# Tuning a minibinder against citrate lyase acyl carrier protein

This site on bacterial citrate lyase acyl carrier protein poses a problem of mixed chemistry. Its helices present tyrosines, small alanines and positively charged side chains, while the adjoining loops are rich in acids and hydroxyl groups. A binder has to cover the nonpolar surface without leaving buried polar groups unpaired.

Target sequence: MVLKTVGVAGTLESSDAMITVEPANQGGIVIDISSSVKRQFGRQIEETVLNTIKELGVENANVKVVDKGALNYALIARTKAAVYRAAESNDYKF

Starting 65-residue minibinder: SRKEELEKILKELEEEEKKKMEELEELGKQGYNPKIIVDMQARLLDIYSKFKSKIEKLIEEEDKQ

In silico complex, binder last:
Amino acid sequence: MVLKTVGVAGTLESSDAMITVEPANQGGIVIDISSSVKRQFGRQIEETVLNTIKELGVENANVKVVDKGALNYALIARTKAAVYRAAESNDYKF
Amino acid sequence: SRKEELEKILKELEEEEKKKMEELEELGKQGYNPKIIVDMQARLLDIYSKFKSKIEKLIEEEDKQ
Repeated sequence: MVLKTVGVAGTLESSDAMITVEPANQGGIVIDISSSVKRQFGRQIEETVLNTIKELGVENANVKVVDKGALNYALIARTKAAVYRAAESNDYKF
Repeated sequence: SRKEELEKILKELEEEEKKKMEELEELGKQGYNPKIIVDMQARLLDIYSKFKSKIEKLIEEEDKQ
């Protein structure tokens, strides 16, 4: 999947996350996490977001995560939405 | 107690949210258009996030009293 623009998904509400995906030419998938539980769950949040982006076939991206306590399924769904919006693609892969 | 009732409602919202998200995921596996499934999941999360946040604020107010 090719990223063309910045994609944003999510809210800043409690138990949610806002995820921003930006195209990158190289350097792999770089994830910056802002979370009140970063010390406790930062690795888990990063792994969930990273695996979701890789599964969609993206090799390089700059990602910002603002987490307000989102559960894994919410993180996955918000990440997928941000990636699709960044790709501006109608040919989604499930 | 009022706090306990609010916590029960919050738990019920979280369980229903999870169930509906799983139902949408299963539709995706059955071959429904992925863009539509992702859009529906995002809308579902938008709604539930607002209501969960409201309940959480009410619980916090009970702790201040």

All structures here, and all gains or losses in binding, are computed rather than measured. Each variant edits the working design, the best binder so far, and is compared with it.

## Serine 49 to histidine

Problem: Is the histidine 49 version a better binder than the working design?

Solution: No, it is predicted to be far poorer. Binder Ser49 hydrogen-bonds to target Asp16 and rests against Glu13. Histidine gives up both interactions and bonds to the target's Ser15 backbone, suggesting that its ring fits this loop awkwardly. The salt bridge from binder Glu25 to target Lys80 also disappears.

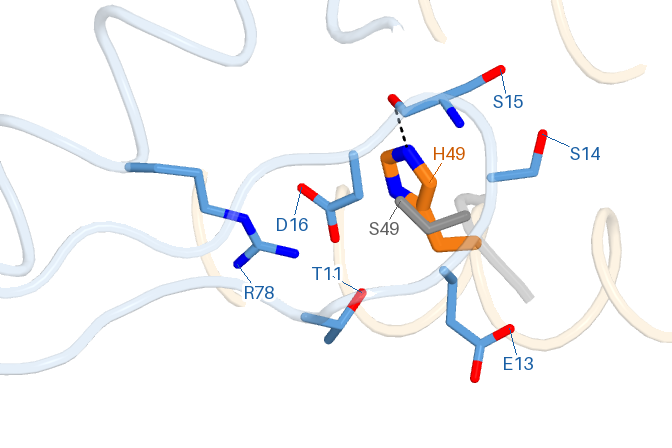
Serine 49 (gray) to histidine (orange), with target residues including Glu13, Ser15 and Asp16 in blue. Here and below, any dashes link polar atoms that lie close in one sampled model; only those that persist from model to model count as bonds in the text.

## Aspartate 46 to glutamate

Problem: What is the likely effect of this edit?

Solution: Likely a large loss in binding. Binder Asp46 forms a salt bridge with target Arg78, whereas the variant has no reliable bound structure. Since glutamate keeps the charge, its extra length is the probable cause.

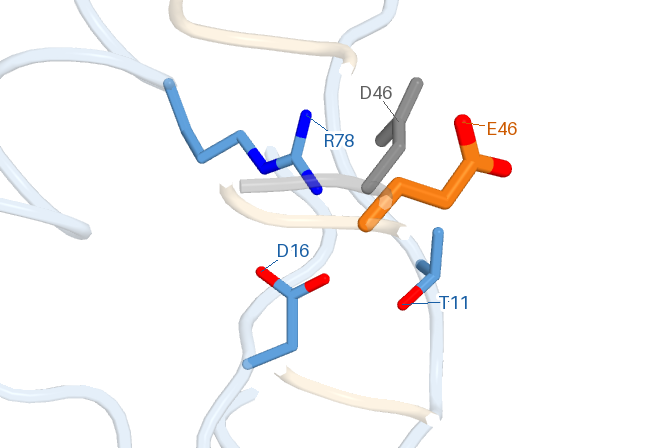
Aspartate 46 to glutamate, with target Thr11, Asp16 and Arg78.

## Leucine 45 to histidine

Problem: What is histidine here likely to do to binding?

Solution: Likely diminish it greatly. Binder Leu45 nestles against target Tyr73, Ala74 and Arg78. With histidine, no convincing complex emerges, perhaps because a flat, polar ring cannot reproduce leucine's nonpolar fit.

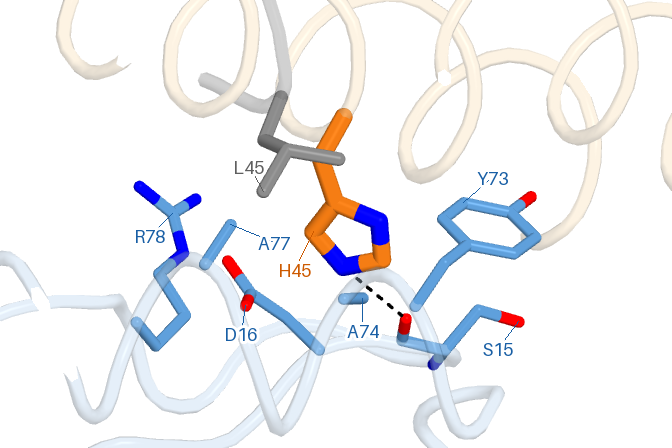
Leucine 45 to histidine, with target Tyr73, Ala74 and Arg78.

## Lysine 35 to glutamate

Problem: How does this variant compare with the working design?

Solution: It probably underperforms. Binder Lys35 hydrogen-bonds to target Asn90 and lies against Tyr92. The shorter, oppositely charged glutamate touches target Tyr84 instead, apparently a poor exchange.

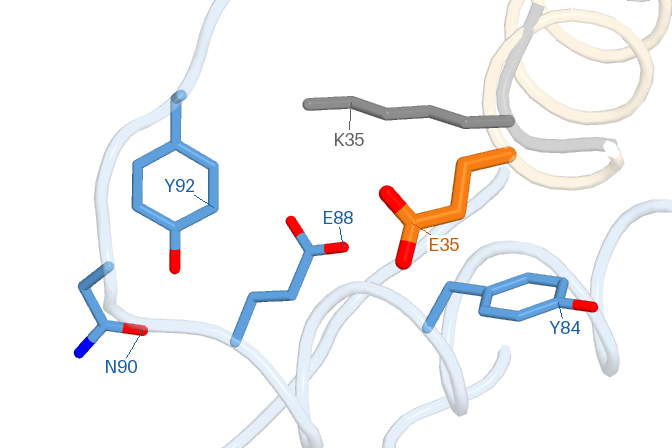
Lysine 35 to glutamate, with target Tyr84, Glu88, Asn90 and Tyr92.

## Lysine 35 to glycine, glutamine 41 to methionine, serine 49 to alanine

Problem: Would these edits mature affinity?

Solution: No, they erode predicted affinity. Gly35 loses lysine's contacts, and Ala49 still touches target Glu13 and Asp16 but lacks serine's hydrogen bond. Met41 meets target Ala77 and Phe94, where glutamine only grazes Ala77. Binder Lys29 also reaches Phe94, while binder Glu25 loses its salt bridge. No single edit can be blamed.

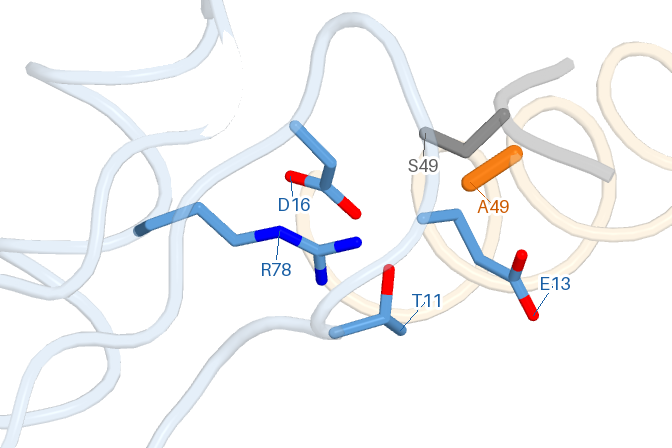
Serine 49 to alanine, with target Glu13 and Asp16.

## Glutamate 25 to valine, lysine 29 to tryptophan, serine 49 to tryptophan

Problem: Do these edits make a better binder?

Solution: No, the prediction is far poorer, and the binder's placement is uncertain. Valine cannot keep Glu25's salt bridge to target Lys80, and Trp49 may crowd the target's Asp16 loop. Binder Lys29 has no lasting contact to lose. The three effects cannot be separated.

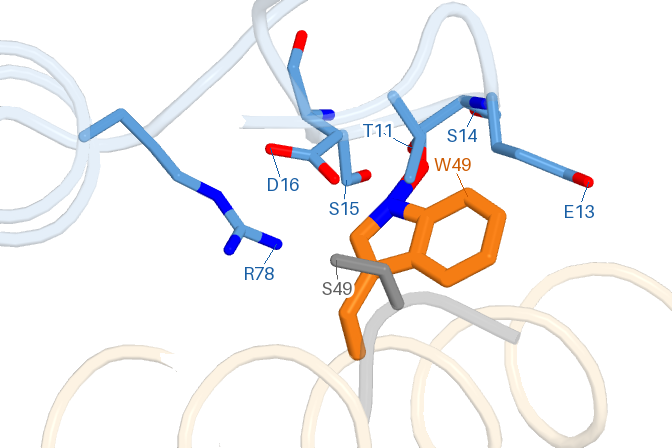
Serine 49 to tryptophan, with target Glu13, Ser15 and Asp16.

## Lysine 18 to methionine

Problem: What effect is this edit likely to have?

Solution: Likely no real change. Both side chains lean on target Tyr73, suggesting that this contact needs no positive charge. Binder Glu25 loses its salt bridge without evident cost, and the edit is not kept.

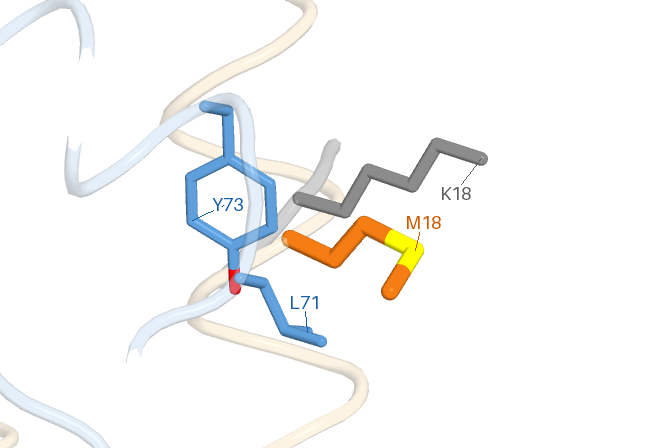
Lysine 18 to methionine, with target Leu71 and Tyr73.

## Glutamate 14 to glutamine

Problem: What is glutamine here likely to do to binding?

Solution: Likely enhance it. Binder Glu14 only brushes target Tyr73, whereas glutamine hydrogen-bonds to it, plausibly because an amide can donate hydrogen bonds as well as accept them. The gain comes despite losing binder Glu25's salt bridge. Gln14 joins the working design.

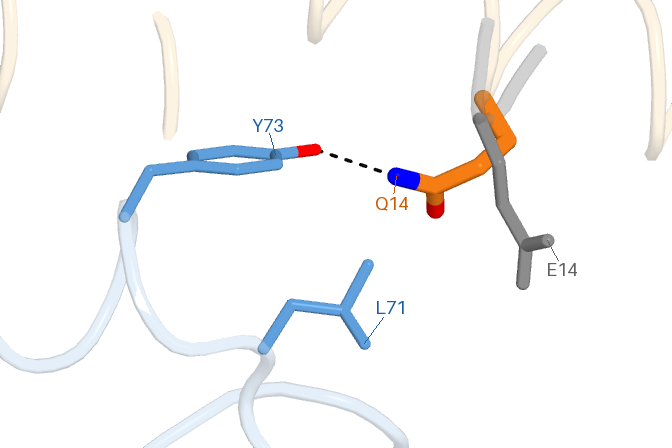
Glutamate 14 to glutamine, with target Leu71 and Tyr73.

## Valine 38 to methionine

Problem: How does this variant fare against the working design?

Solution: It probably underperforms. Binder Val38 sits against target Lys80, Ala81 and Tyr84. Methionine keeps Tyr84 but trades the others for Tyr92 and Phe94. Binder Lys29 and Pro34 gain contact with target Phe94, and binder Leu45 with target Tyr73, yet valine's compact fit seems to matter more.

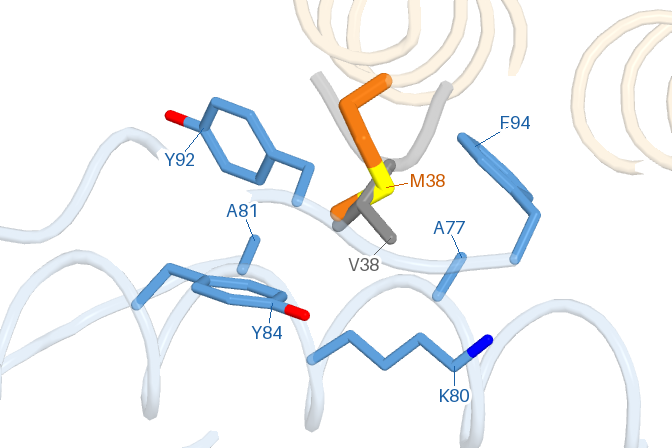
Valine 38 to methionine, with target Lys80, Ala81, Tyr84, Tyr92 and Phe94.

## Isoleucine 36 to valine, alanine 42 to serine, leucine 45 to serine

Problem: Would this combination count as affinity maturation?

Solution: No, predicted affinity falls steeply, and no dependable complex is found. In the working design, Ile36 has no steady partner, Ala42 makes a backbone hydrogen bond with target Arg78, and Leu45 touches target Ala74 and Arg78. Losing leucine's nonpolar bulk is a plausible cause, but this variant does not isolate it.

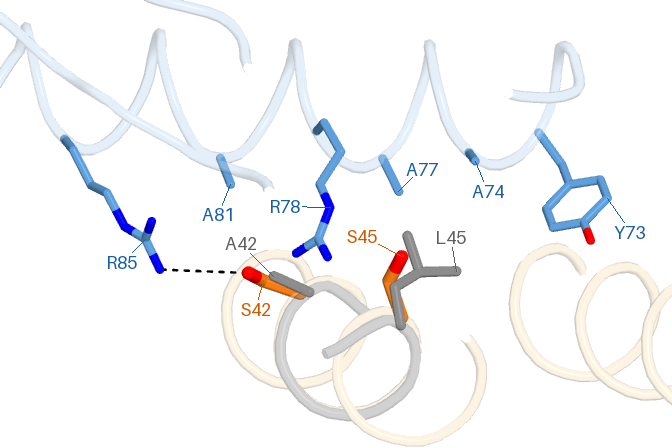
Leucine 45 and alanine 42 to serine, with target Ala74, Arg78 and Ala81.

## Leucine 45 to lysine

Problem: Is the lysine 45 version a better binder?

Solution: No, it is predicted to be far poorer, with no trustworthy bound arrangement. Lysine would put a charge where leucine meets target Ala74 and Arg78, and the arginine may repel it.

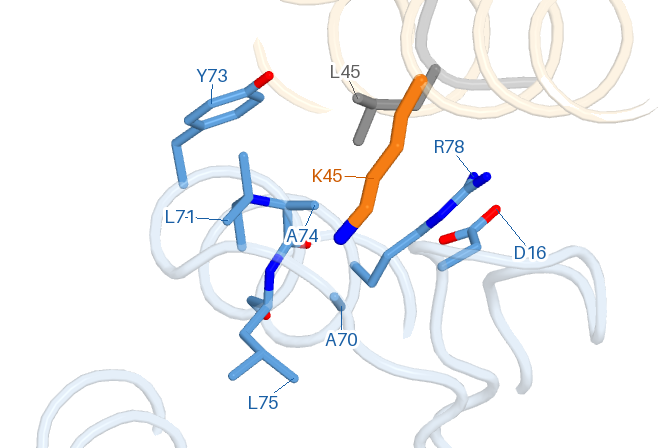
Leucine 45 to lysine, laid onto the earlier design's pose, with target Ala74 and Arg78.

## Leucine 45 to phenylalanine

Problem: What is the likely effect of phenylalanine here?

Solution: Likely a large loss in binding, again without a well-defined complex. Being nonpolar is apparently not enough. Together with histidine and lysine, this result suggests that the space beside target Ala74 and Arg78 suits leucine's particular size and shape.

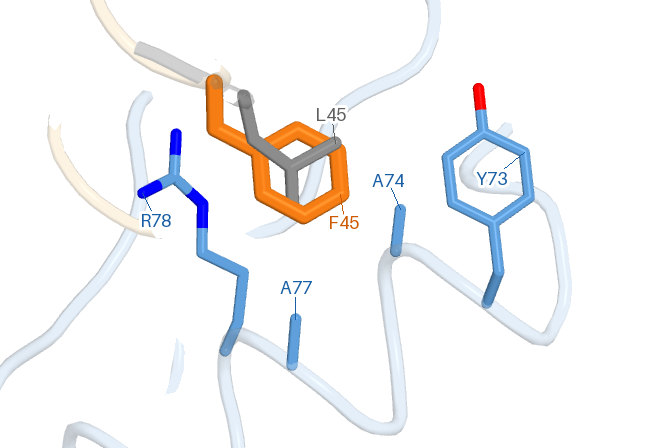
Leucine 45 to phenylalanine, with target Ala74, Ala77 and Arg78.

## Glutamate 17 to phenylalanine

Problem: What is this edit likely to do to binding?

Solution: Likely diminish it sharply. Binder Glu17 both rests on target Tyr73 and hydrogen-bonds to it. Phenylalanine's side chain cannot make that bond, which may explain why the variant cannot be placed reliably.

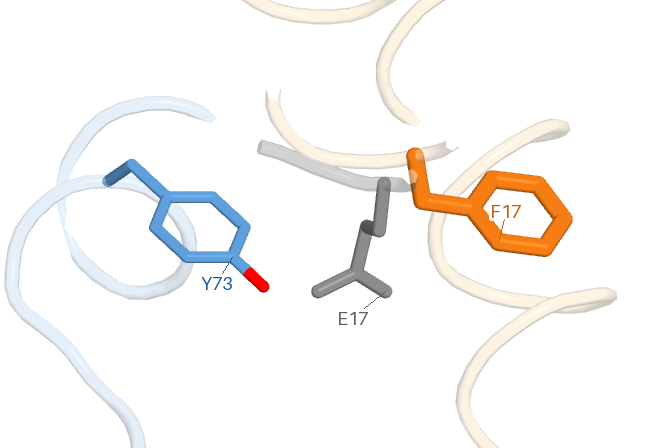
Glutamate 17 to phenylalanine, with target Tyr73.

## Glutamate 17 to tyrosine

Problem: How does the tyrosine 17 variant compare with the working design?

Solution: It probably underperforms by a wide margin, and its bound position is unresolved. Adding a hydroxyl does not rescue the ring, so target Tyr73 seems to prefer glutamate's slimmer, charged hydrogen-bond acceptor.

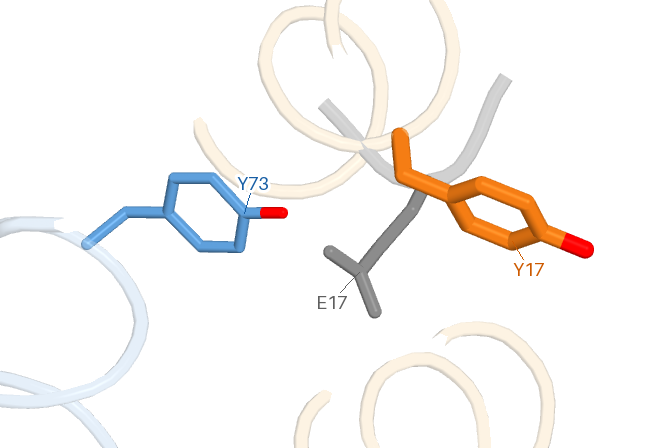
Glutamate 17 to tyrosine, with target Tyr73.

## Lysine 18 to arginine

Problem: Would this edit mature affinity?

Solution: No, predicted affinity stays about flat. Arginine, long and positive like lysine, keeps the contact with target Tyr73 and adds no other. The working design retains lysine.

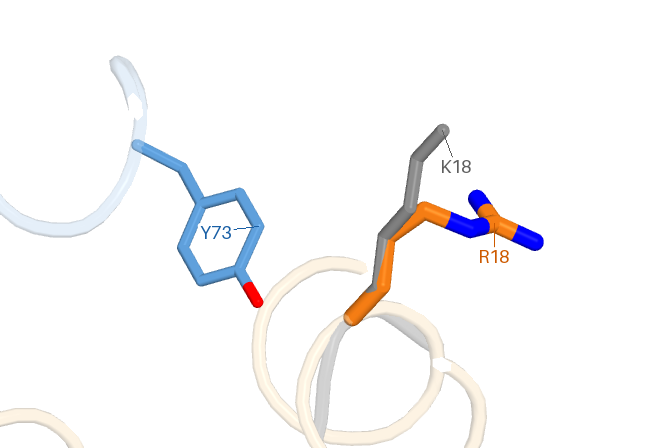
Lysine 18 to arginine, with target Tyr73.

## Lysine 35 to asparagine

Problem: Is the asparagine 35 version a better binder?

Solution: No, it is predicted to be poorer. In the current working design, Lys35 touches target Ser89 and Tyr92, while asparagine touches Asn90 and Tyr92. These similar contacts do not explain the loss, though lysine's reach or charge may matter.

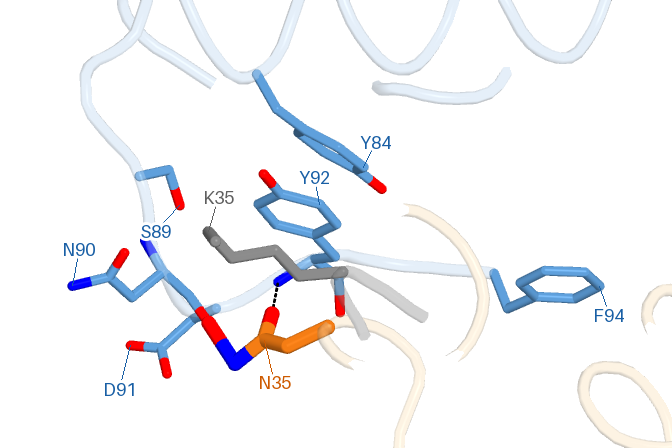
Lysine 35 to asparagine, with target Ser89, Asn90 and Tyr92.

## Aspartate 39 to glutamate

Problem: What is the likely effect of this edit?

Solution: Likely a gain in binding. Binder Asp39 has no consistent partner, but glutamate forms a salt bridge with target Arg85. The extra methylene presumably brings the charge within reach. Glu39 joins the working design.

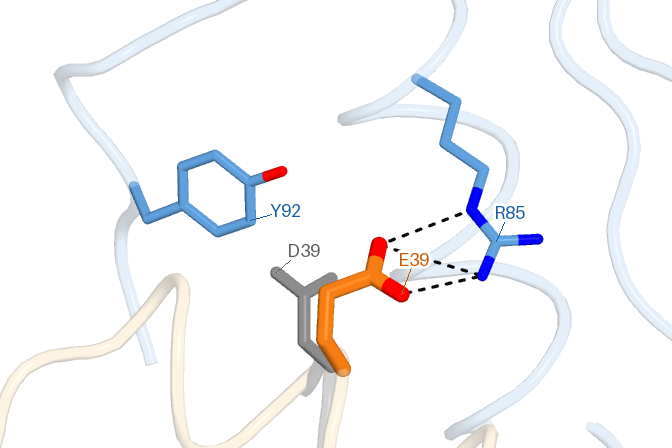
Aspartate 39 to glutamate, with target Arg85 and Tyr92.

## Lysine 18 to glutamate, methionine 21 to valine, glutamate 56 to asparagine

Problem: What are these edits likely to do to binding?

Solution: Likely enhance it. Glu18 and Val21 maintain contact with target Tyr73. Glu56 hydrogen-bonds to target Ser14 and Ser15, while Asn56 keeps the Ser15 bond and rests against Ser14.

Elsewhere, binder Gln14 gains a backbone hydrogen bond with target Tyr73, binder Lys52 bonds to the target's Ser15 backbone, and binder Ser49 loses its packing against target Glu13 and Asp16. Removing a negative charge near that acidic loop may help, but no edit can be credited alone. All three are kept.

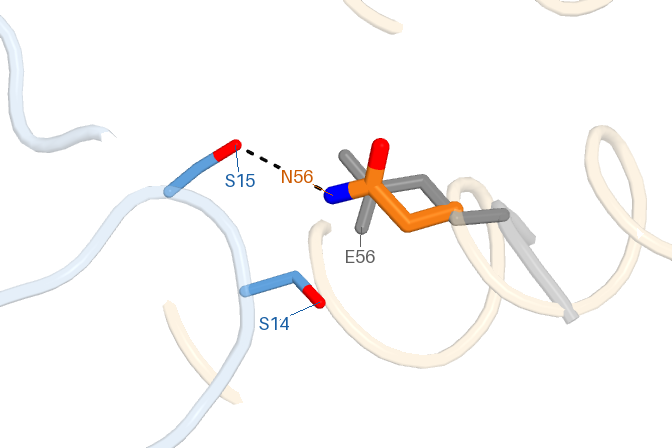
Glutamate 56 to asparagine, with target Ser14 and Ser15.

## The final design

The best design carries Gln14, Glu18, Val21, Glu39 and Asn56. It is predicted to bind far better than the starting minibinder, with a confidently modelled interface.

Final sequence: SRKEELEKILKELQEEEEKKVEELEELGKQGYNPKIIVEMQARLLDIYSKFKSKINKLIEEEDKQ

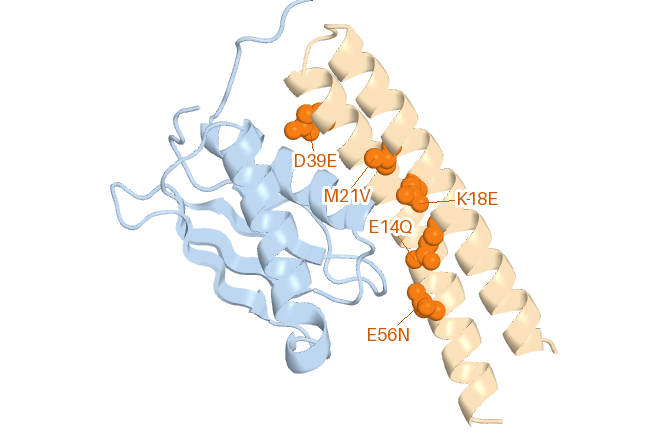
The final complex, with the target pale blue, the binder pale orange and side chains that differ from the start as orange spheres.

## What this target wants from a binder

On the binder's first helix, the predictions favor surrounding target Tyr73, with hydrogen bonds from Gln14 and Glu17 and packing from positions 18 and 21. Position 18 tolerates several side chains. Binder Glu25 pairs with target Lys80 in the final design, but this bridge comes and goes without tracking the outcome.

On the second helix, they favor compact, nonpolar Val38 and Leu45 against the target's alanines, with Ala42 between them and lysine at 35. Acids need the length that suits their partners: Asp46 for target Arg78, and Glu39 for target Arg85. The target's acidic loop is met by hydrogen bonds from binder Ser49, Lys52, Ser53 and Asn56.

The predictions argue against aromatic rings at binder positions 17, 45 and 49, polar or charged side chains at 45, longer ones at 38 and 46, and shorter ones at 35.